Side-chain changes in a nanobody against a DUF4440 protein

The target was a DUF4440 domain-containing protein from Actinomycetes.

Target sequence: MPPERVSPTTDVHGHVAAYTAAFATGSGAAVDLFYERDAILVPQPGTALTGTAERLAAYEHLLGFGVPMVAETRHLHVTGDIALSVVEWSMRGTARQGYPLDLSGVSADVLRRGSDGRWRYLINNPFGTVEPQVQ

Starting nanobody, numbered sequentially along its chain: QWQLVESGGGLVQAGGSLRLSCTASGFTFRKAANGWYRQTAGNEREWVAFILKFLQTNYADSVKGRFTISRDNAKNTVYLQMNSLKPEDTAVYYCATDRPLYDDELSWGQGTPVTVSS

A model of the two together, with the target as the first chain:
Amino acid sequence: MPPERVSPTTDVHGHVAAYTAAFATGSGAAVDLFYERDAILVPQPGTALTGTAERLAAYEHLLGFGVPMVAETRHLHVTGDIALSVVEWSMRGTARQGYPLDLSGVSADVLRRGSDGRWRYLINNPFGTVEPQVQ
Amino acid sequence: QWQLVESGGGLVQAGGSLRLSCTASGFTFRKAANGWYRQTAGNEREWVAFILKFLQTNYADSVKGRFTISRDNAKNTVYLQMNSLKPEDTAVYYCATDRPLYDDELSWGQGTPVTVSS
Repeated sequence: MPPERVSPTTDVHGHVAAYTAAFATGSGAAVDLFYERDAILVPQPGTALTGTAERLAAYEHLLGFGVPMVAETRHLHVTGDIALSVVEWSMRGTARQGYPLDLSGVSADVLRRGSDGRWRYLINNPFGTVEPQVQ
Repeated sequence: QWQLVESGGGLVQAGGSLRLSCTASGFTFRKAANGWYRQTAGNEREWVAFILKFLQTNYADSVKGRFTISRDNAKNTVYLQMNSLKPEDTAVYYCATDRPLYDDELSWGQGTPVTVSS
């Protein structure tokens, strides 16, 4: 079998499908290819991660459950090298640890086309309009 | 060395409330998913609730609306606030975490018994 390889796409409309395929590999490194070096990940409202190590830890946390991500683009707006993407996503199933995982959201993301012609997250905001959790 | 220490269990009348605590030493909850399970005699452990690294929560249907899980990262402590308790909530409650080890097994506390009398 040829090795499975998932790369950021040159067609912005293919981004979400390629990203979820990278997520399905279970590899944080594969997922990280879809983010710009300086990308901001907002894993919860009110928290912005700007460092590679912090973003990798966030992806690896979700990947560790072993539950596939399902995602459907709701809106995509492109101007030049910038895109606004709104995506309905979920992770539902039995986690590797035995939990029934039921996680979902509507992301509000910014994608940018790099000098290599490939689209990556510049801002990934998976819980878009969800209010910050304060307890 | 690391450990999980539960506290806050006890005897309470139906309709009452308890707050369970689970404090970790030797590792940090902030980097892990944490949860509560419960077990009655002769039965397998039953999942109750969990809280993810970034504070997203899920609950078993039997406790939704009555129980609230939370985490205080400064105190390295996970809480389970149990309200409107019923006799069927009687169990030993265990704190669990998914990430002090490499092999995806849960790590457990020793348990704290909760008895809800009618």

All structures and binding outcomes described here were predicted by computation, not measured.

Step 1 changed the binder by A32F/D98Q, and predicted binding improved. In CDR3, Asp98 had hydrogen-bonded to and rested against target Gln97, whereas the longer, neutral Gln98 only brushed target His61, Phe65 and Gln97. Position 32 in CDR1 grazed target His61 both before and after. These light contacts did not explain the gain, and neither change could be credited alone. The variant became the working design.

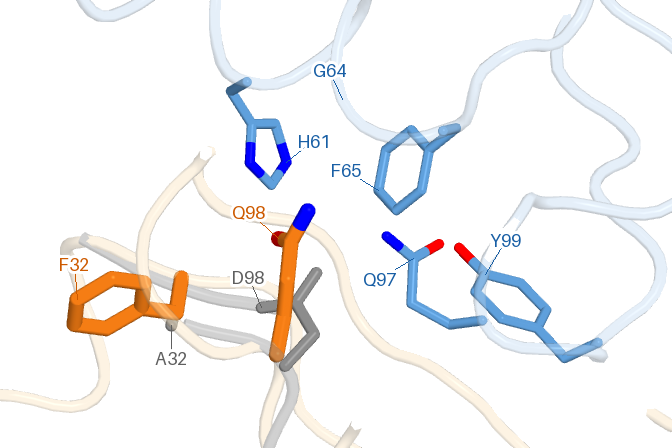
D98Q and A32F, with old side chains in gray, new ones in orange, and target His61, Gly64, Phe65, Gln97 and Tyr99 in blue. Each close-up shows one of several predicted models, with close polar atoms joined by dashes; a bond that most other predictions lack is treated as absent in the text.

In step 2, the F50M/F54H variant showed greatly reduced predicted binding. In CDR2, Phe50 had lain against target Tyr99, and Phe54 against target Pro43, Gln44 and Ala58. With a flexible methionine and a more polar histidine in their places, the binder could not be positioned reliably. Lost aromatic packing at either site was a plausible cause, and both phenylalanines stayed.

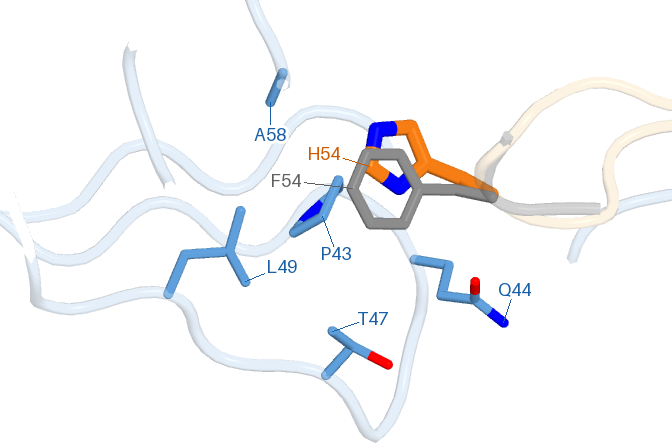
F54H laid onto the earlier design's pose, near target Pro43, Gln44, Thr47, Leu49 and Ala58.

Step 3, K53E/L55K, made the binder bind far worse in the model. Its Lys53 had leaned on target His61 and formed a backbone hydrogen bond to it, while Leu55 had only skimmed target Gln44. The changes reversed one CDR2 charge and added another nearby, but no dependable bound structure emerged to show which mattered. The pair was dropped.

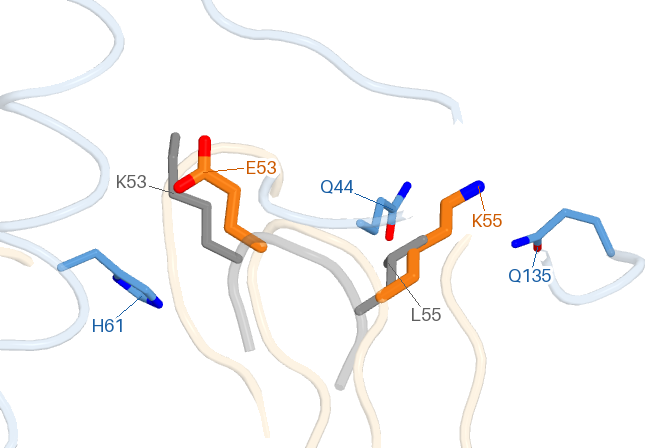
K53E and L55K with target Gln44, His61 and Gln135.

With R30S/L101S in step 4, the predicted interface was better than the working design's. Binder position 30 had no lasting target contact as either arginine or serine. Binder Leu101 had sat against Glu60 and Gly64 on a target helix, and the small, polar Ser101 gave up that packing, so the contacts did not account for the improvement. Both changes were carried forward.

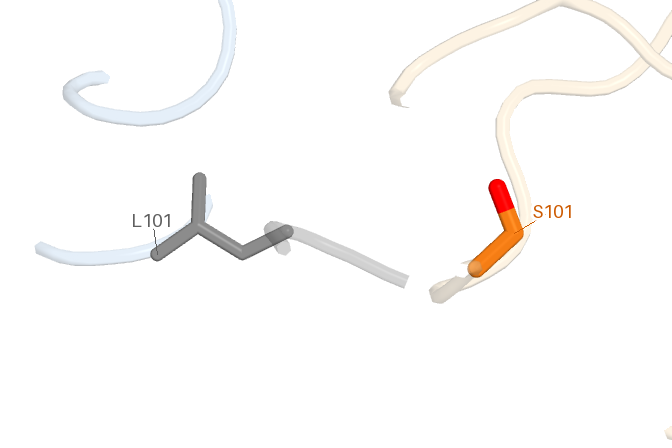
L101S, with the old binder laid onto the new pose.

In step 5, P100S appeared to leave the modelled binder far better at binding. Neither proline nor serine here held a steady contact with the target, but their CDR3 neighbors gained some. Binder Gln98 now hydrogen-bonded to target Tyr99, Ser101 met target Glu60, and Tyr102 hydrogen-bonded to the backbone of target Gly26. Proline restricts the backbone, so replacing it probably let the loop settle against the target. Ser100 joined the working design.

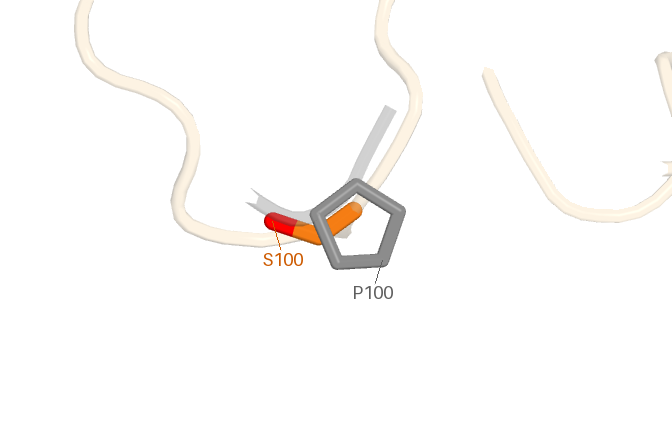
P100S in the binder.

When A33V/D103G was applied in step 6, predicted binding fell sharply. Binder Ala33 had fitted against target Phe65, and the bulkier valine also reached target Tyr99. Gly103 kept the backbone hydrogen bond that Asp103 had made to target Gln97. Elsewhere, binder Phe50 replaced Leu52 against target Leu101, Asp104 lost its salt bridge with target Arg96, and Leu106 left target Tyr99. Crowding by valine or a loop loosened by glycine could have been responsible. Neither was kept.

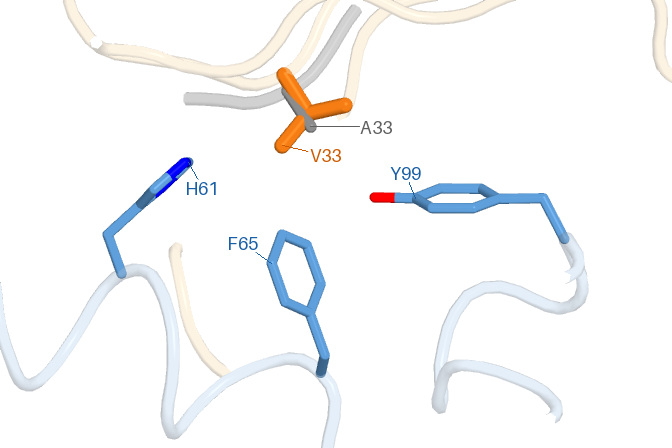
A33V with target His61, Phe65 and Tyr99.

Step 7 changed the binder by K53T, and a large predicted impairment followed. Threonine kept the backbone hydrogen bond and packing with target His61, and even added a hydrogen bond to it. However, binder Leu52 parted from target Leu101, Ser101 from target Glu60, and Tyr102 from target Leu63. The short, branched side chain may have shifted how the binder sat, gaining one local bond at the expense of wider packing. Lys53 stayed.

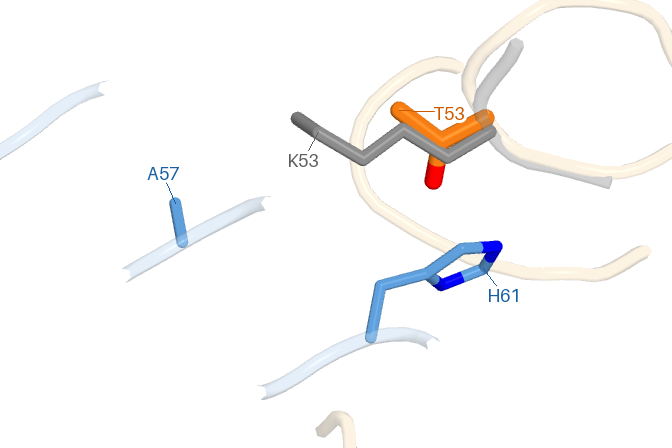
K53T with target Ala57 and His61.

The F54W variant of step 8 showed reduced binding in the prediction. Binder Phe54 had nestled among target Pro43, Gln44, Leu49 and Ala58, and tryptophan exchanged Ala58 for Thr47. In CDR3, Ser101, Tyr102 and Asp104 lost their packing against target Glu60, Leu63 and Arg96, respectively. The larger ring seemed to fit only by disturbing other parts of the interface, and it was not adopted.

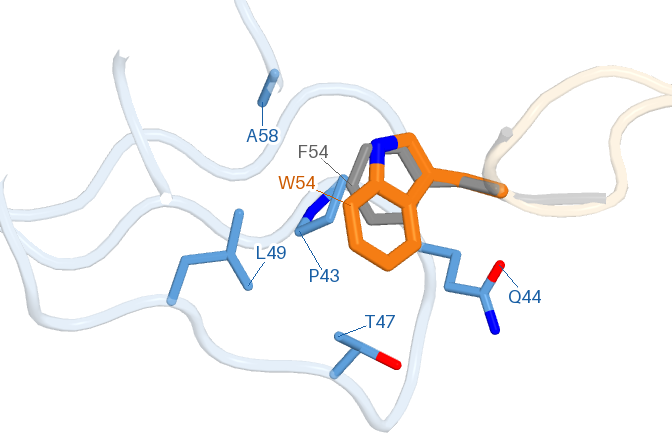
F54W with target Pro43, Gln44, Thr47, Leu49 and Ala58.

Step 9, F32T/K53Q, was predicted to make the binder bind worse. Its Thr32 grazed target His61 as Phe32 had, and Gln53 preserved lysine's packing and backbone hydrogen bond with that histidine. The pair removed an aromatic ring and a positive charge, but the contacts offered no explanation for the decline. The working design stood.

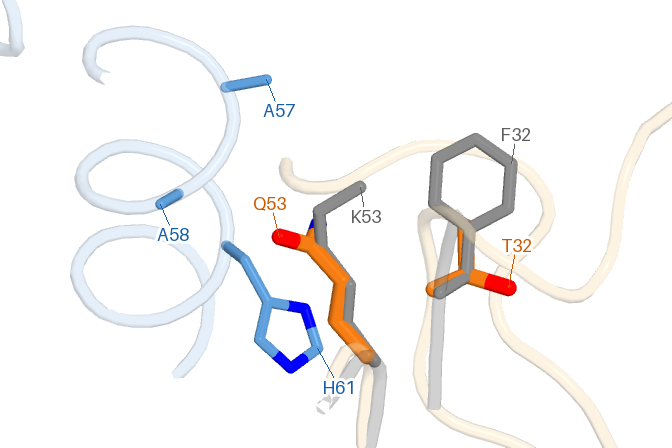
K53Q and F32T with target Ala57, Ala58 and His61.

With A33L/F54Y in step 10, the computed interface was far worse than the working design's. Binder Leu33, like valine before it, touched target Tyr99 as well as Phe65, while Tyr54 kept phenylalanine's contacts except target Leu49. CDR3 lost the hydrogen bonds to target Tyr99 and Gly26 and the Glu60 contact that had arrived with P100S. Extra bulk at position 33 may have displaced that loop, though tyrosine's added hydroxyl could also have contributed. Both were discarded.

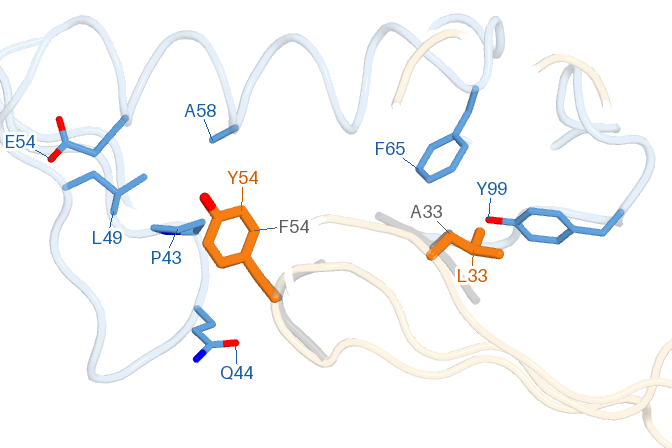
F54Y and A33L with target Pro43, Gln44, Leu49, Glu54, Ala58, Phe65 and Tyr99.

In step 11, L55W/Q98V appeared to leave the modelled binder much poorer at binding. Where Leu55 had hardly reached target Gln44, Trp55 pressed against target Leu41, Pro43, Ala58, His61 and Leu62 and hydrogen-bonded to the Ala58 backbone. Val98 still met target Gln97 but, lacking an amide, lost the hydrogen bond to target Tyr99. Binder Phe32 engaged target His61 and Phe65, while Ala33, Trp47 and Leu52 lost target Phe65, Tyr99 and Leu101, respectively. The new contacts apparently displaced more useful ones, and the variant was set aside.

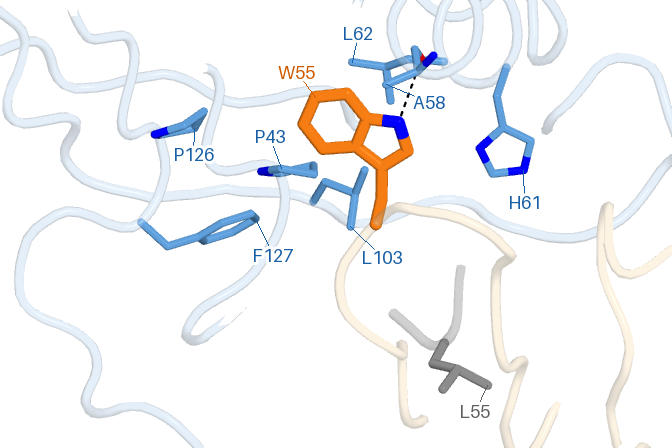
L55W, with the old binder laid onto the new pose, near target Pro43, Ala58, His61 and Leu62.

When F54N/D104S was applied in step 12, expected binding dropped steeply, and no trustworthy pose was found. The changes removed the binder ring that had occupied the patch around target Pro43 and Leu49, along with the carboxylate that had paired with target Arg96. A small, polar asparagine was probably ill suited to that largely nonpolar patch, although this step could not separate the two effects. Neither went forward.

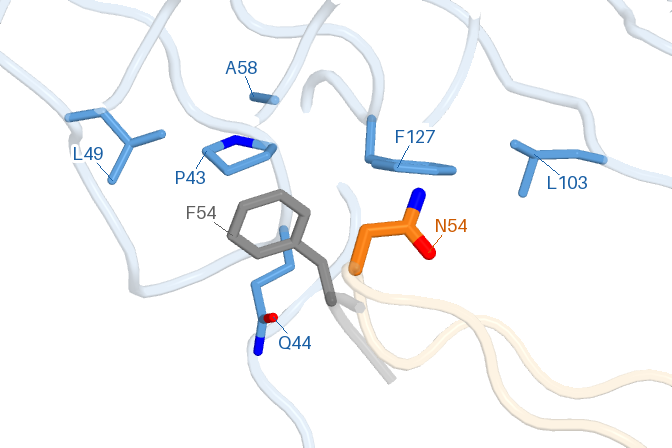
F54N laid onto the earlier design's pose, near target Pro43, Gln44, Leu49 and Ala58.

Step 13 changed the binder by L52S/D104Q, and predicted binding was severely impaired. Binder Leu52 had sat among target Phe65, Leu101 and Leu103, whereas serine merely brushed target His61. Gln104 stayed against target Arg96 without the salt bridge. Binder Phe50 picked up target Phe65 and Leu101, and Phe54 picked up target His61, perhaps a rearrangement around the space leucine had vacated. The variant was not kept.

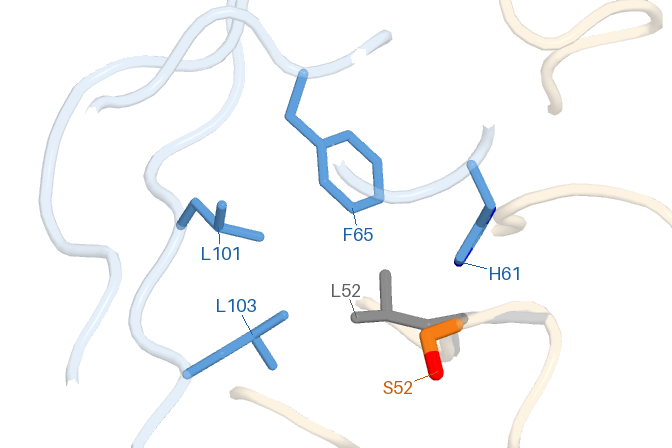
L52S with target His61, Phe65, Leu101 and Leu103.

In step 14, the D104N variant showed essentially unchanged predicted binding. Asparagine, similar to aspartate in shape but neutral, still lay against target Arg96 and lost only the salt bridge. The charge pair therefore seemed dispensable, which pointed toward F54N and L52S in the preceding steps, though serine and glutamine at binder position 104 had not been tried alone. The working design retained Asp104.

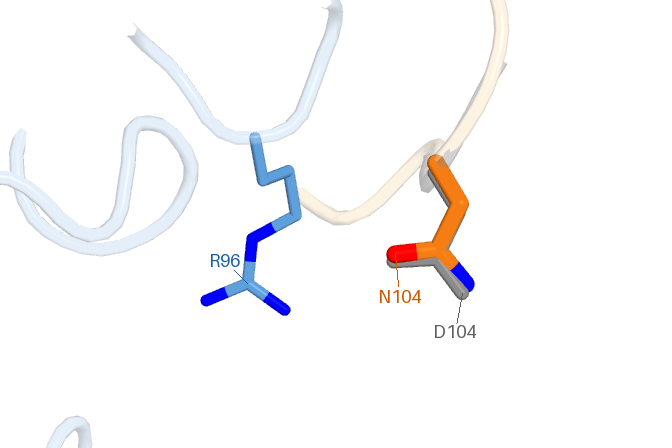
D104N with target Arg96.

Step 15, F54I/D104Y, made the binder bind far worse in the model, with no reliable placement on the target. Isoleucine was hydrophobic but lacked the flat ring that had rested on target Pro43, Gln44, Leu49 and Ala58. Tyrosine was much bulkier than the aspartate that had faced target Arg96. Either difference in shape could have spoiled the fit, and both changes were dropped.

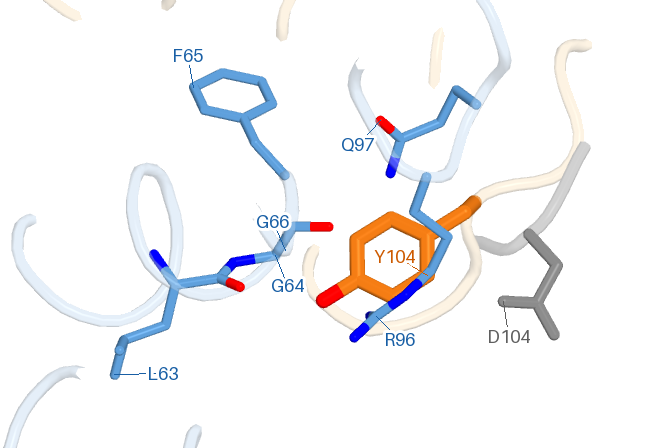
D104Y laid onto the earlier design's pose, near target Leu63, Gly64, Phe65, Gly66, Arg96 and Gln97.

When D103N was applied in step 16, predicted binding went down. The backbone hydrogen bond to target Gln97 survived, but binder Ser101, Tyr102 and Leu106 lost their packing against target Glu60, Leu63 and Tyr99, respectively. The aspartate side chain may have helped hold CDR3 in a favorable shape, and it stayed.

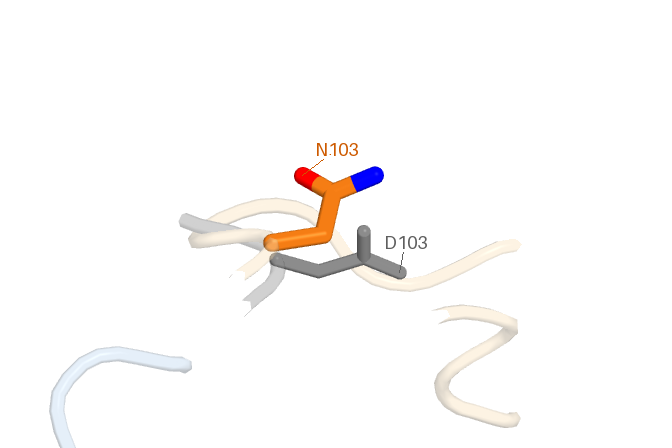
D103N in the binder.

The highest-ranked variant was the working design from step 5, carrying R30S/A32F/D98Q/P100S/L101S. It was predicted to bind far better than the start, with a confidently modelled interface.

Final sequence: QWQLVESGGGLVQAGGSLRLSCTASGFTFSKFANGWYRQTAGNEREWVAFILKFLQTNYADSVKGRFTISRDNAKNTVYLQMNSLKPEDTAVYYCATQRSSYDDELSWGQGTPVTVSS

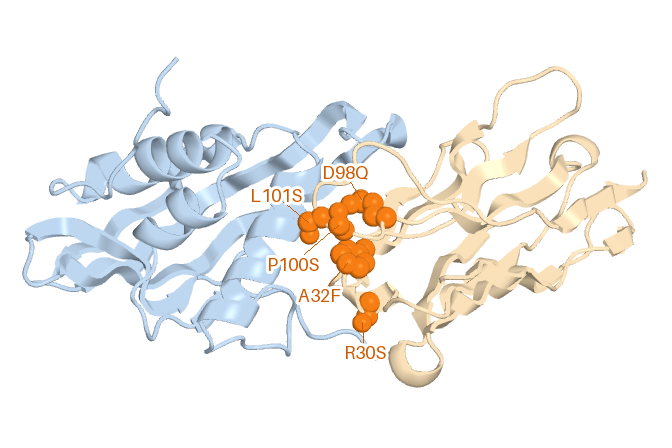
The whole final complex, with the target in pale blue, the binder in pale orange and side chains that differ from the start as orange spheres.

Overall, the predictions favored closely fitted hydrophobic side chains in and around CDR2. Binder Leu52 met target Phe65, Leu101 and Leu103, Trp47 and Phe50 met target Tyr99, and a small Ala33 met target Phe65. Binder Phe54 covered the patch around target Pro43 and Leu49, and every variant replacing it fared worse, although only tryptophan was tried alone. Alongside these, lysine was preferred at position 53 against target His61, and binder Gln56 hydrogen-bonded to the backbone of target Pro43.

In CDR3, the predictions favored serine over proline at position 100, with Gln98 and Tyr102 placed to hydrogen-bond to target Tyr99 and Gly26. Aspartate was preferred at binder position 103, while either aspartate or asparagine served at 104 against target Arg96. The predictions disfavored variants with more bulk at 33, serine at 52, or lysine or tryptophan at 55, all judged from paired changes. They also disfavored adding a local contact at the cost of packing across the rest of the interface.